The target is a transcriptional regulator LmrA/YxaF-like C-terminal domain-containing protein from Mycobacteriaceae.

Target sequence: MLLGRGRPVRRLQRYFAVIADEHERHTFMRGCLIGNLALEVSATSASVHEKLRGIVCAWEHELAAVFTEGTPQRRREVAGLIIEAWEGAVLRARIDRTRAPYDRFSRITLPQLVGLVGTS

Starting minibinder sequence: DLEDAIKALWLALKKRKKEGKTPEEIKEVLKRVLNGRIEDEDELDAIIKSVLEDEDENDKDGSSMPESVFRILKKRLKGQ

The two are predicted to dock like this:
């Protein structure tokens, strides 16, 4: 839960772990709803494109709000990288049908990306 | 945001209708995006019927979606 307590890394790990648990309950086959939409509609509809962009931007903003260090621009950049890496983990978990990509994202990728917020 | 994702899905189905896709083709798009999140064929058919019956061709934010469709999708997509 993004509004929970603790350091940014731990809050983000808990948040994504809830989602990973949900994907595991469905054998990793379902994927991300937003990702499925993006792939399916090819983004040829301007209205669908703008809605999806808005959804991802809002998600990025929520993730960035977890950070206490860095400039606003840096926080948004790192939040974007986190979303990109997460979607990669979702894709890989769907292919492999295992939790390993999510565990690697949580253990390795996410702490490294969070560490970028405070550096220039 | 679940509500915005539901609206995006509605707009995607409407786009397929505008492209001249058949009801069956639009239903397959819905099934691929949902990927097992709705297994009730009556609910799927109700969504498709609403898409086909909707005449607002200029909706850009999903506001033309009937409340009944929104309720079906919200109920089934909680927890993603």

Every structure and every effect on binding described here is predicted by computation, not measured.

What happens when binder Arg16, in helix 1, is changed to Ile?

Result: The mutant ranks about level with the starting design, which remains the parent sequence, the best so far and the basis for the next mutant. The starting design cannot be placed reliably on the target, so its contacts are unknown. Ile16 rests against target Val41, but this hydrophobic contact brings no clear gain.

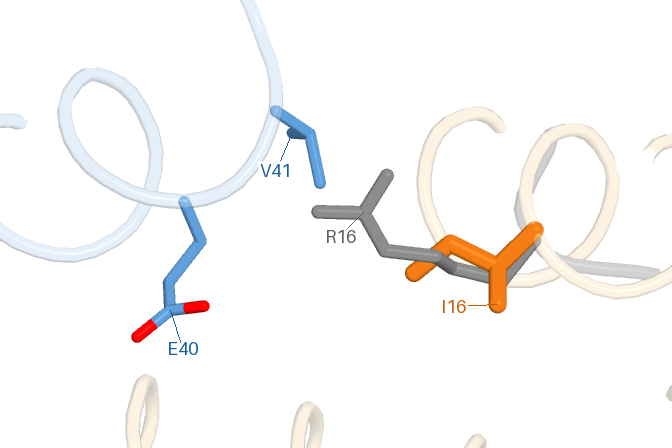
Arg16 to Ile, with the old side chain in gray, the new one in orange, and target Glu40 and Val41 in blue. Each close-up shows one of several predicted models, with close polar atoms joined by dashes; the text follows the consensus of the predictions, so the two can differ.

How does Gly79 to Asp, in a loop at the binder's C-terminal end, fare?

Result: The predicted effect is neutral, and the substitution is not kept. Asp79 finds no lasting partner on the target, which may be why the added charge matters little.

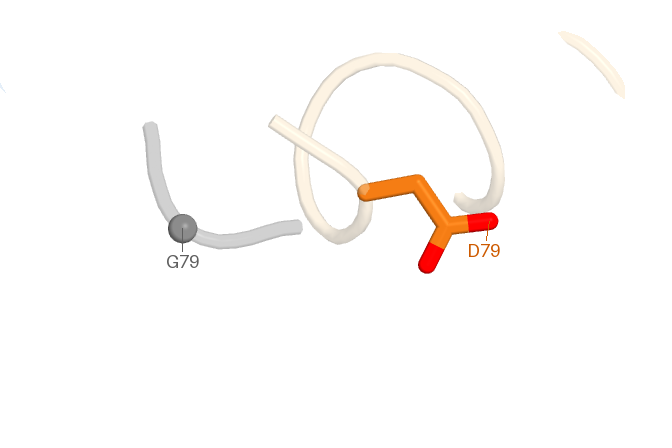
Gly79 to Asp, with the old binder laid onto the new pose and no target residue near enough to draw.

What does Leu11 to Phe do in binder helix 1?

Result: This mutant ranks lower, so Leu11 stays. Neither version has a dependable position on the target, and contacts cannot explain the cost of the aromatic ring.

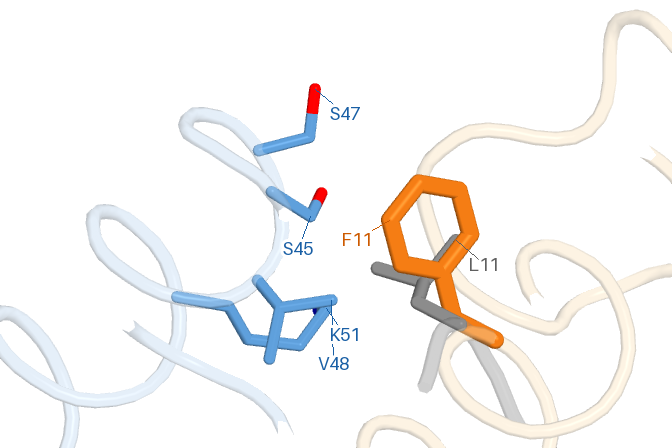
Leu11 to Phe, with target Ser45, Ser47, Val48 and Lys51.

Where does Ala5 to Ile, early in binder helix 1, place the design?

Result: It ranks higher and becomes the parent sequence. Where the alanine version has no reliable placement, Ile5 nestles against Ile34 and Ile55, both in target helices. The larger, branched side chain probably reaches a hydrophobic patch that a lone methyl group covers poorly.

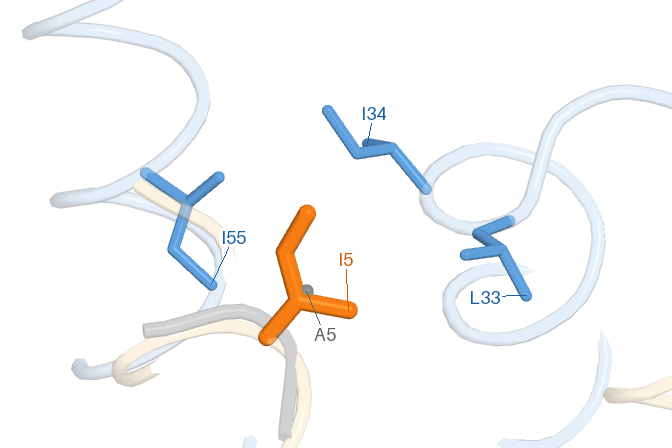
Ala5 to Ile, with target Leu33, Ile34 and Ile55.

What follows from changing Arg32 to Lys in binder helix 2?

Result: The ranking hardly moves, and Arg32 is retained. Arginine lies against target Glu40 and forms a salt bridge with it, while lysine keeps only the packing. Glu40 also loses its salt bridge to binder Arg16 and its contact with binder Val29. The contacts do not explain why these losses are tolerated.

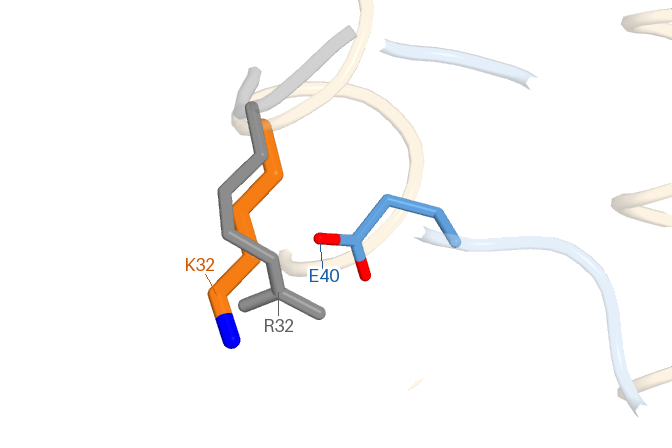
Arg32 to Lys, with target Glu40.

How does the design respond to Ala12 to Leu in binder helix 1?

Result: The predicted effect is positive, and Leu12 joins Ile5 in the parent sequence. Alanine touches only target Val48, whereas leucine reaches target Glu40 as well. Elsewhere, binder Leu9 gains a contact with target Leu37, and binder Asp61 loses a backbone hydrogen bond to target Lys51. Fuller packing along helix 1 seems to outweigh that loss.

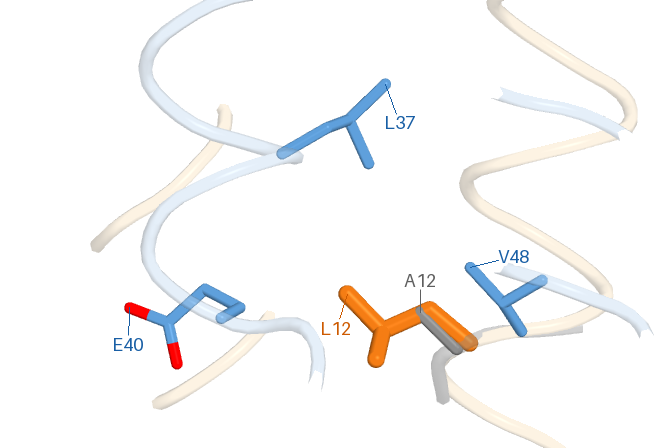
Ala12 to Leu, with target Leu37, Glu40 and Val48.

What is the effect of Leu11 to Pro in the same binder helix?

Result: The mutant ranks far lower and is dropped. Leu11 leans on target Lys51, but proline only grazes target Val48, and binder Asp4 loses both its packing and its salt bridge with Lys51. Proline lacks the backbone NH needed for helical hydrogen bonding, so it likely distorts the helix and disturbs contacts beyond its own.

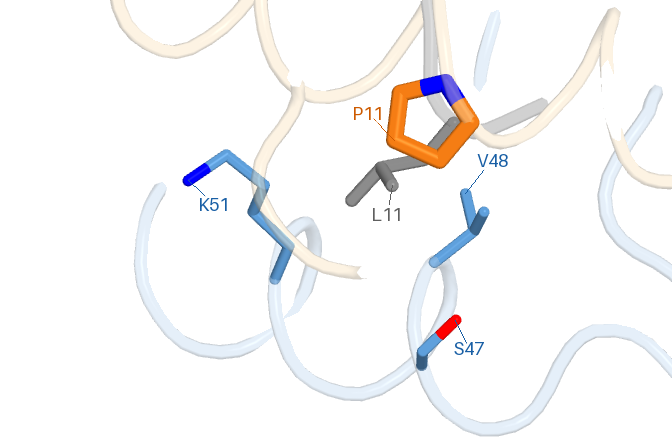
Leu11 to Pro, with target Ser47, Val48 and Lys51.

How does Val29 to Tyr, in binder helix 2, compare with the parent sequence?

Result: The predicted effect is strongly negative, and Val29 stays. Valine sits against target Glu40, while with tyrosine the binder can no longer be positioned with confidence. The large ring may crowd the interface or the binder's own helices.

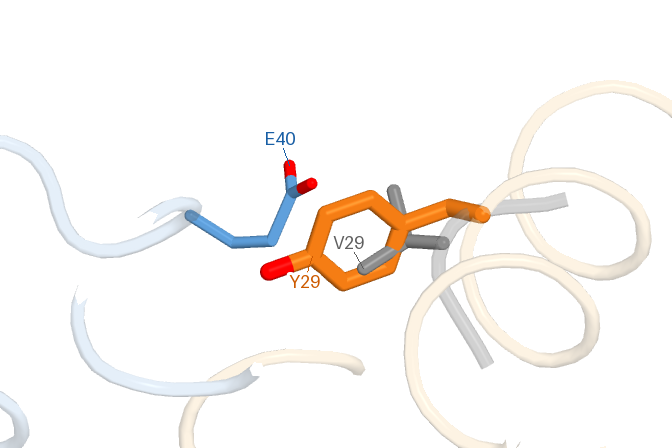
Val29 to Tyr, with target Glu40.

What comes of Lys60 to Tyr in a binder loop?

Result: The two versions rank about equally, so the parent sequence keeps Lys60. Lysine only brushes target Ser47, and tyrosine makes fuller contact with it. Covering this small polar residue apparently adds little.

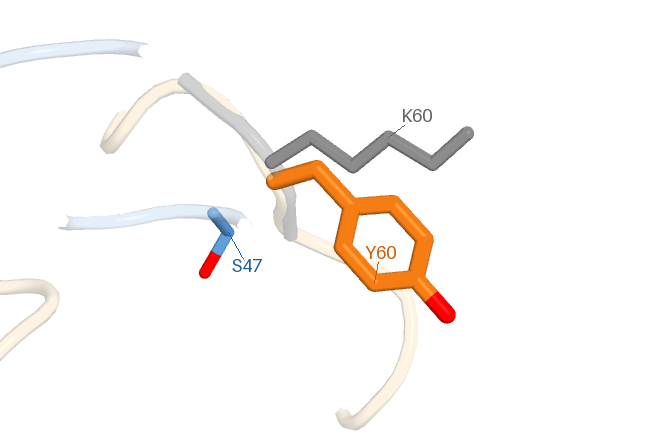
Lys60 to Tyr, with target Ser47.

What happens with Lys15 to Asp, a charge reversal in binder helix 1?

Result: The mutant ranks higher, and Asp15 is carried forward with Ile5 and Leu12. Both side chains lie against Thr44 and Ser45 in a target loop. Lysine hydrogen-bonds to the backbone of Thr44, whereas aspartate bonds to both the backbone and the side chain of Ser45. A short carboxylate readily accepts hydrogen bonds from backbone NH and hydroxyl groups, which plausibly makes it the closer match for this loop.

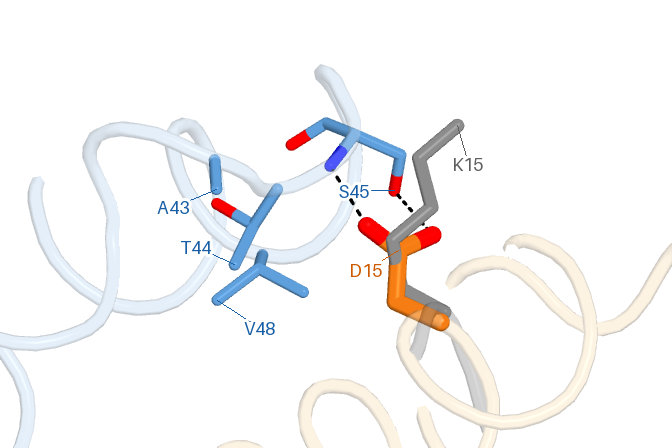
Lys15 to Asp, with target Ala43, Thr44, Ser45 and Val48.

Where does Gly79 to Ala, in the binder's terminal loop, rank?

Result: It ranks alongside the parent sequence and is not adopted. Glycine's faint contact with target Glu22 disappears, while binder Gln80 gains a hydrogen bond to target Arg30. Like aspartate before it, alanine has no stable target contact, suggesting that this position is peripheral.

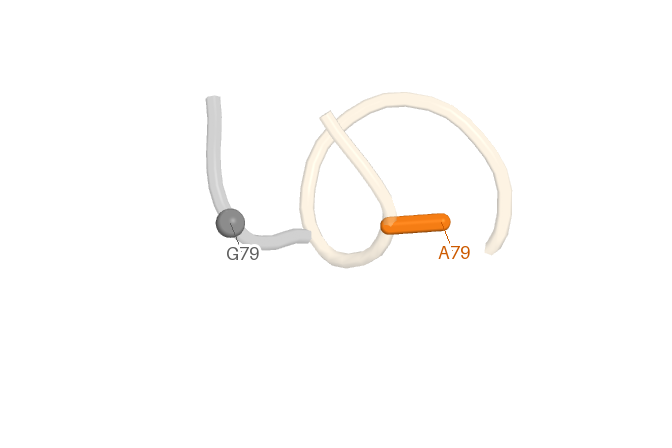
Gly79 to Ala, with the old binder overlaid on the new pose and no target residue close enough to show.

What does Gly36 to His do in the loop after binder helix 2?

Result: There is no appreciable predicted effect, and Gly36 remains. Glycine skims target Arg30, and histidine skims both Arg30 and target Met29. These contacts are probably too light to matter.

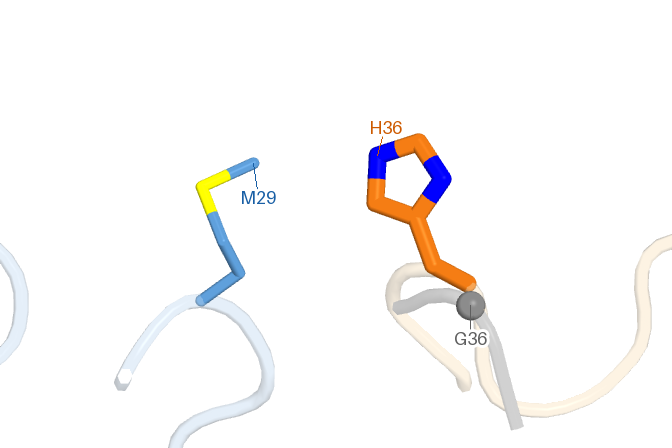
Gly36 to His, with target Met29.

How does Arg37 to Glu, in the same binder loop, fare?

Result: The predicted effect is negative, so Arg37 is kept. Arginine hydrogen-bonds to the backbone of target Arg30 and Gly31 and rests against target Arg30 and Leu33. Glutamate still touches Arg30 and gains a salt bridge with it, but gives up the backbone bonds and the Leu33 contact. The new charge pair seems not to repay what is lost.

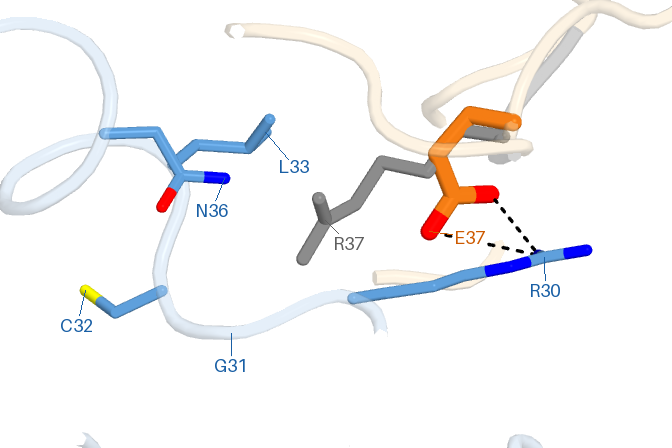
Arg37 to Glu, with target Arg30, Gly31, Cys32, Leu33 and Asn36.

What is the outcome of Arg32 to Met in binder helix 2?

Result: This mutant ranks lower and is set aside. The salt bridge with target Glu40 gives way to glancing contacts with target Asn36 and Glu40. Since lysine is tolerated in an earlier parent sequence even without that bridge, what counts may be a positive charge near Glu40 more than one exact pairing.

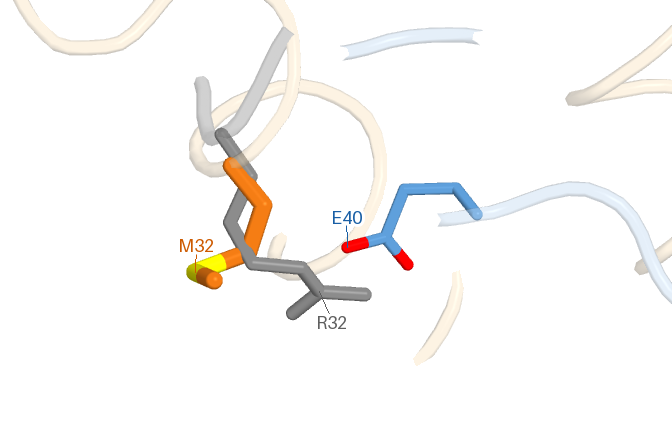
Arg32 to Met, with target Glu40.

How does the design respond to Asn35 to Trp, in the loop after binder helix 2?

Result: Its rank is essentially unchanged, and Asn35 stays. Asparagine hydrogen-bonds to the backbone of target Met29 and Arg30 and lies against Arg30. Tryptophan loses the bond to Arg30, keeps the one to Met29 and packs against both residues. The extra packing may offset the missing bond.

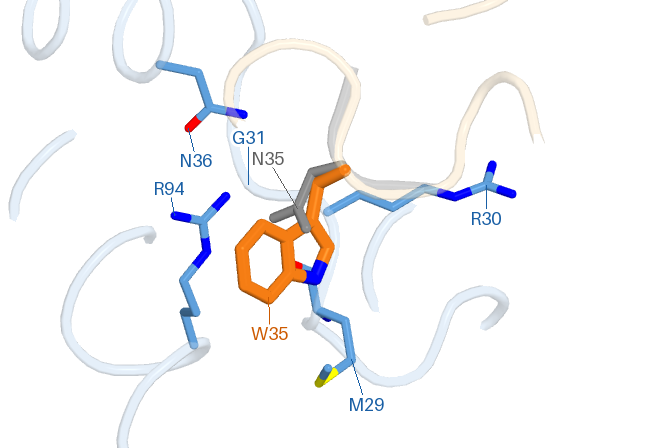
Asn35 to Trp, with target Met29, Arg30, Gly31, Asn36 and Arg94.

What follows from Leu9 to Asp in binder helix 1?

Result: The mutant ranks far lower than the parent sequence, which keeps Leu9. Leucine meets target Leu37, but the aspartate version has no trustworthy placement. Burying a charge against a hydrophobic side chain means stripping away its water with no polar partner in return, a likely cause of the drop.

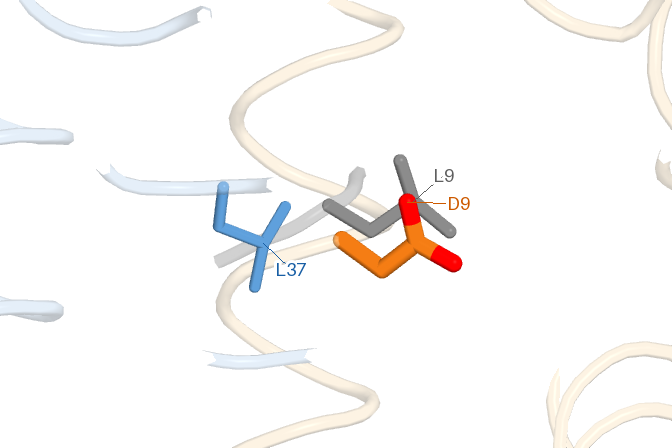
Leu9 to Asp, with target Leu37.

What does Ile5 to Val do in binder helix 1?

Result: The predicted effect is neutral, and Ile5 is retained. In this parent sequence, isoleucine contacts target Leu33, Ile34 and Ile55. Valine, one carbon smaller, loses Ile34 but still reaches the others. Either branched hydrophobic side chain appears to cover enough of the patch.

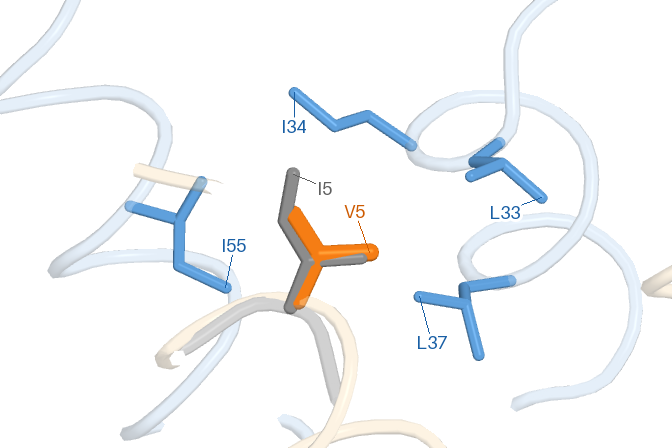
Ile5 to Val, with target Leu33, Ile34, Leu37 and Ile55.

Where does Arg37 to Tyr, in the loop after binder helix 2, place the design?

Result: It ranks about the same, leaving Arg37 in place. Tyrosine lacks arginine's hydrogen bonds to the backbone of target Arg30 and Gly31, yet preserves the packing against target Arg30 and Leu33. Glutamate loses Leu33 as well and ranks lower, so that packing may matter more than the bonds, although glutamate's negative charge could also contribute.

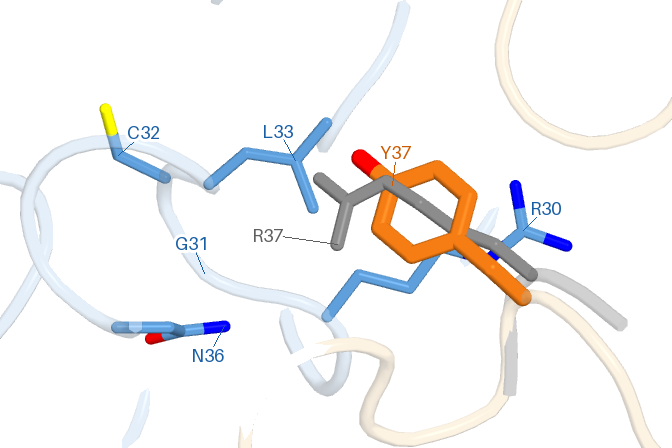
Arg37 to Tyr, with target Arg30, Gly31, Cys32, Leu33 and Asn36.

What comes of Lys60 to Glu, a charge reversal in a binder loop?

Result: The ranking holds steady, and the substitution is not kept. Both side chains only graze target Ser47. Together with the tyrosine mutant, this suggests that binder position 60 contributes little to the interface.

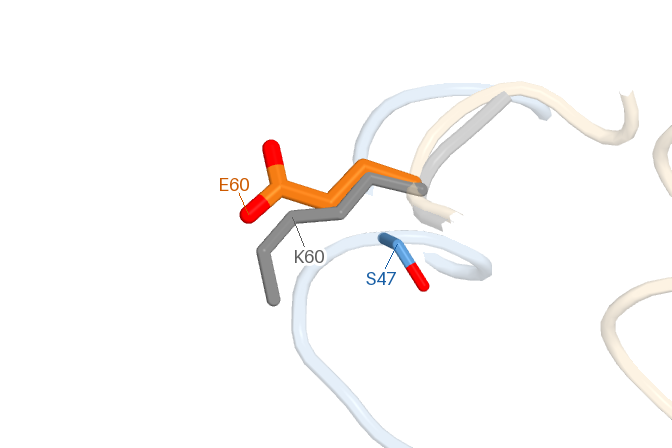
Lys60 to Glu, with target Ser47.

The best design overall carries Ala5 to Ile, Ala12 to Leu and Lys15 to Asp, all in helix 1. It ranks far higher than the starting design, and its interface is predicted with confidence.

Final sequence: DLEDIIKALWLLLKDRKKEGKTPEEIKEVLKRVLNGRIEDEDELDAIIKSVLEDEDENDKDGSSMPESVFRILKKRLKGQ

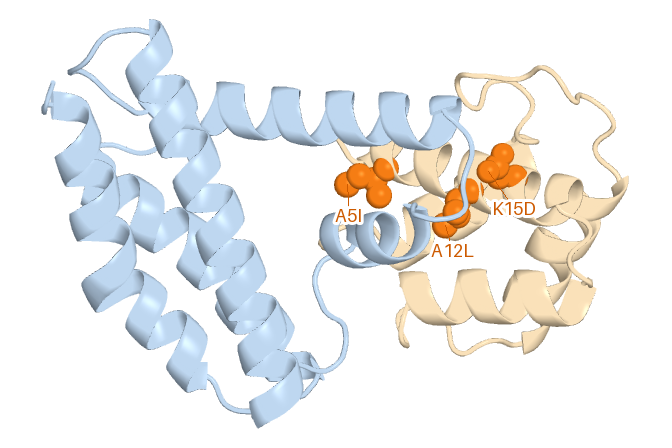
The whole final complex, with the target in pale blue, the binder in pale orange and the side chains that differ from the start as orange spheres.

The predictions favor a binder whose first helix presents a hydrophobic face to the target. That means Ile or Val at binder position 5 against target Leu33 and Ile55, Leu at 9 against target Leu37, and Leu at 12 against target Glu40, Thr44 and Val48. Polar contacts flank this face: Asp is preferred to Lys at binder position 15, where it hydrogen-bonds to target Ser45, and binder Asp4 pairs with target Lys51. Binder Leu11, lying against target Ser47 and Lys51, is favored over both replacements tried.

Beyond helix 1, the predictions favor a compact Val at binder position 29 and a positive Arg or Lys at 32, both beside target Glu40. Binder position 37 suits Arg or Tyr, which reach target Arg30 and Leu33. Binder positions 35, 36, 60 and 79 tolerate the substitutions tried but gain nothing clear from them. The choices to avoid in the binder are Asp at 9, Pro or Phe at 11, bulky Tyr at 29, uncharged Met at 32 and Glu at 37.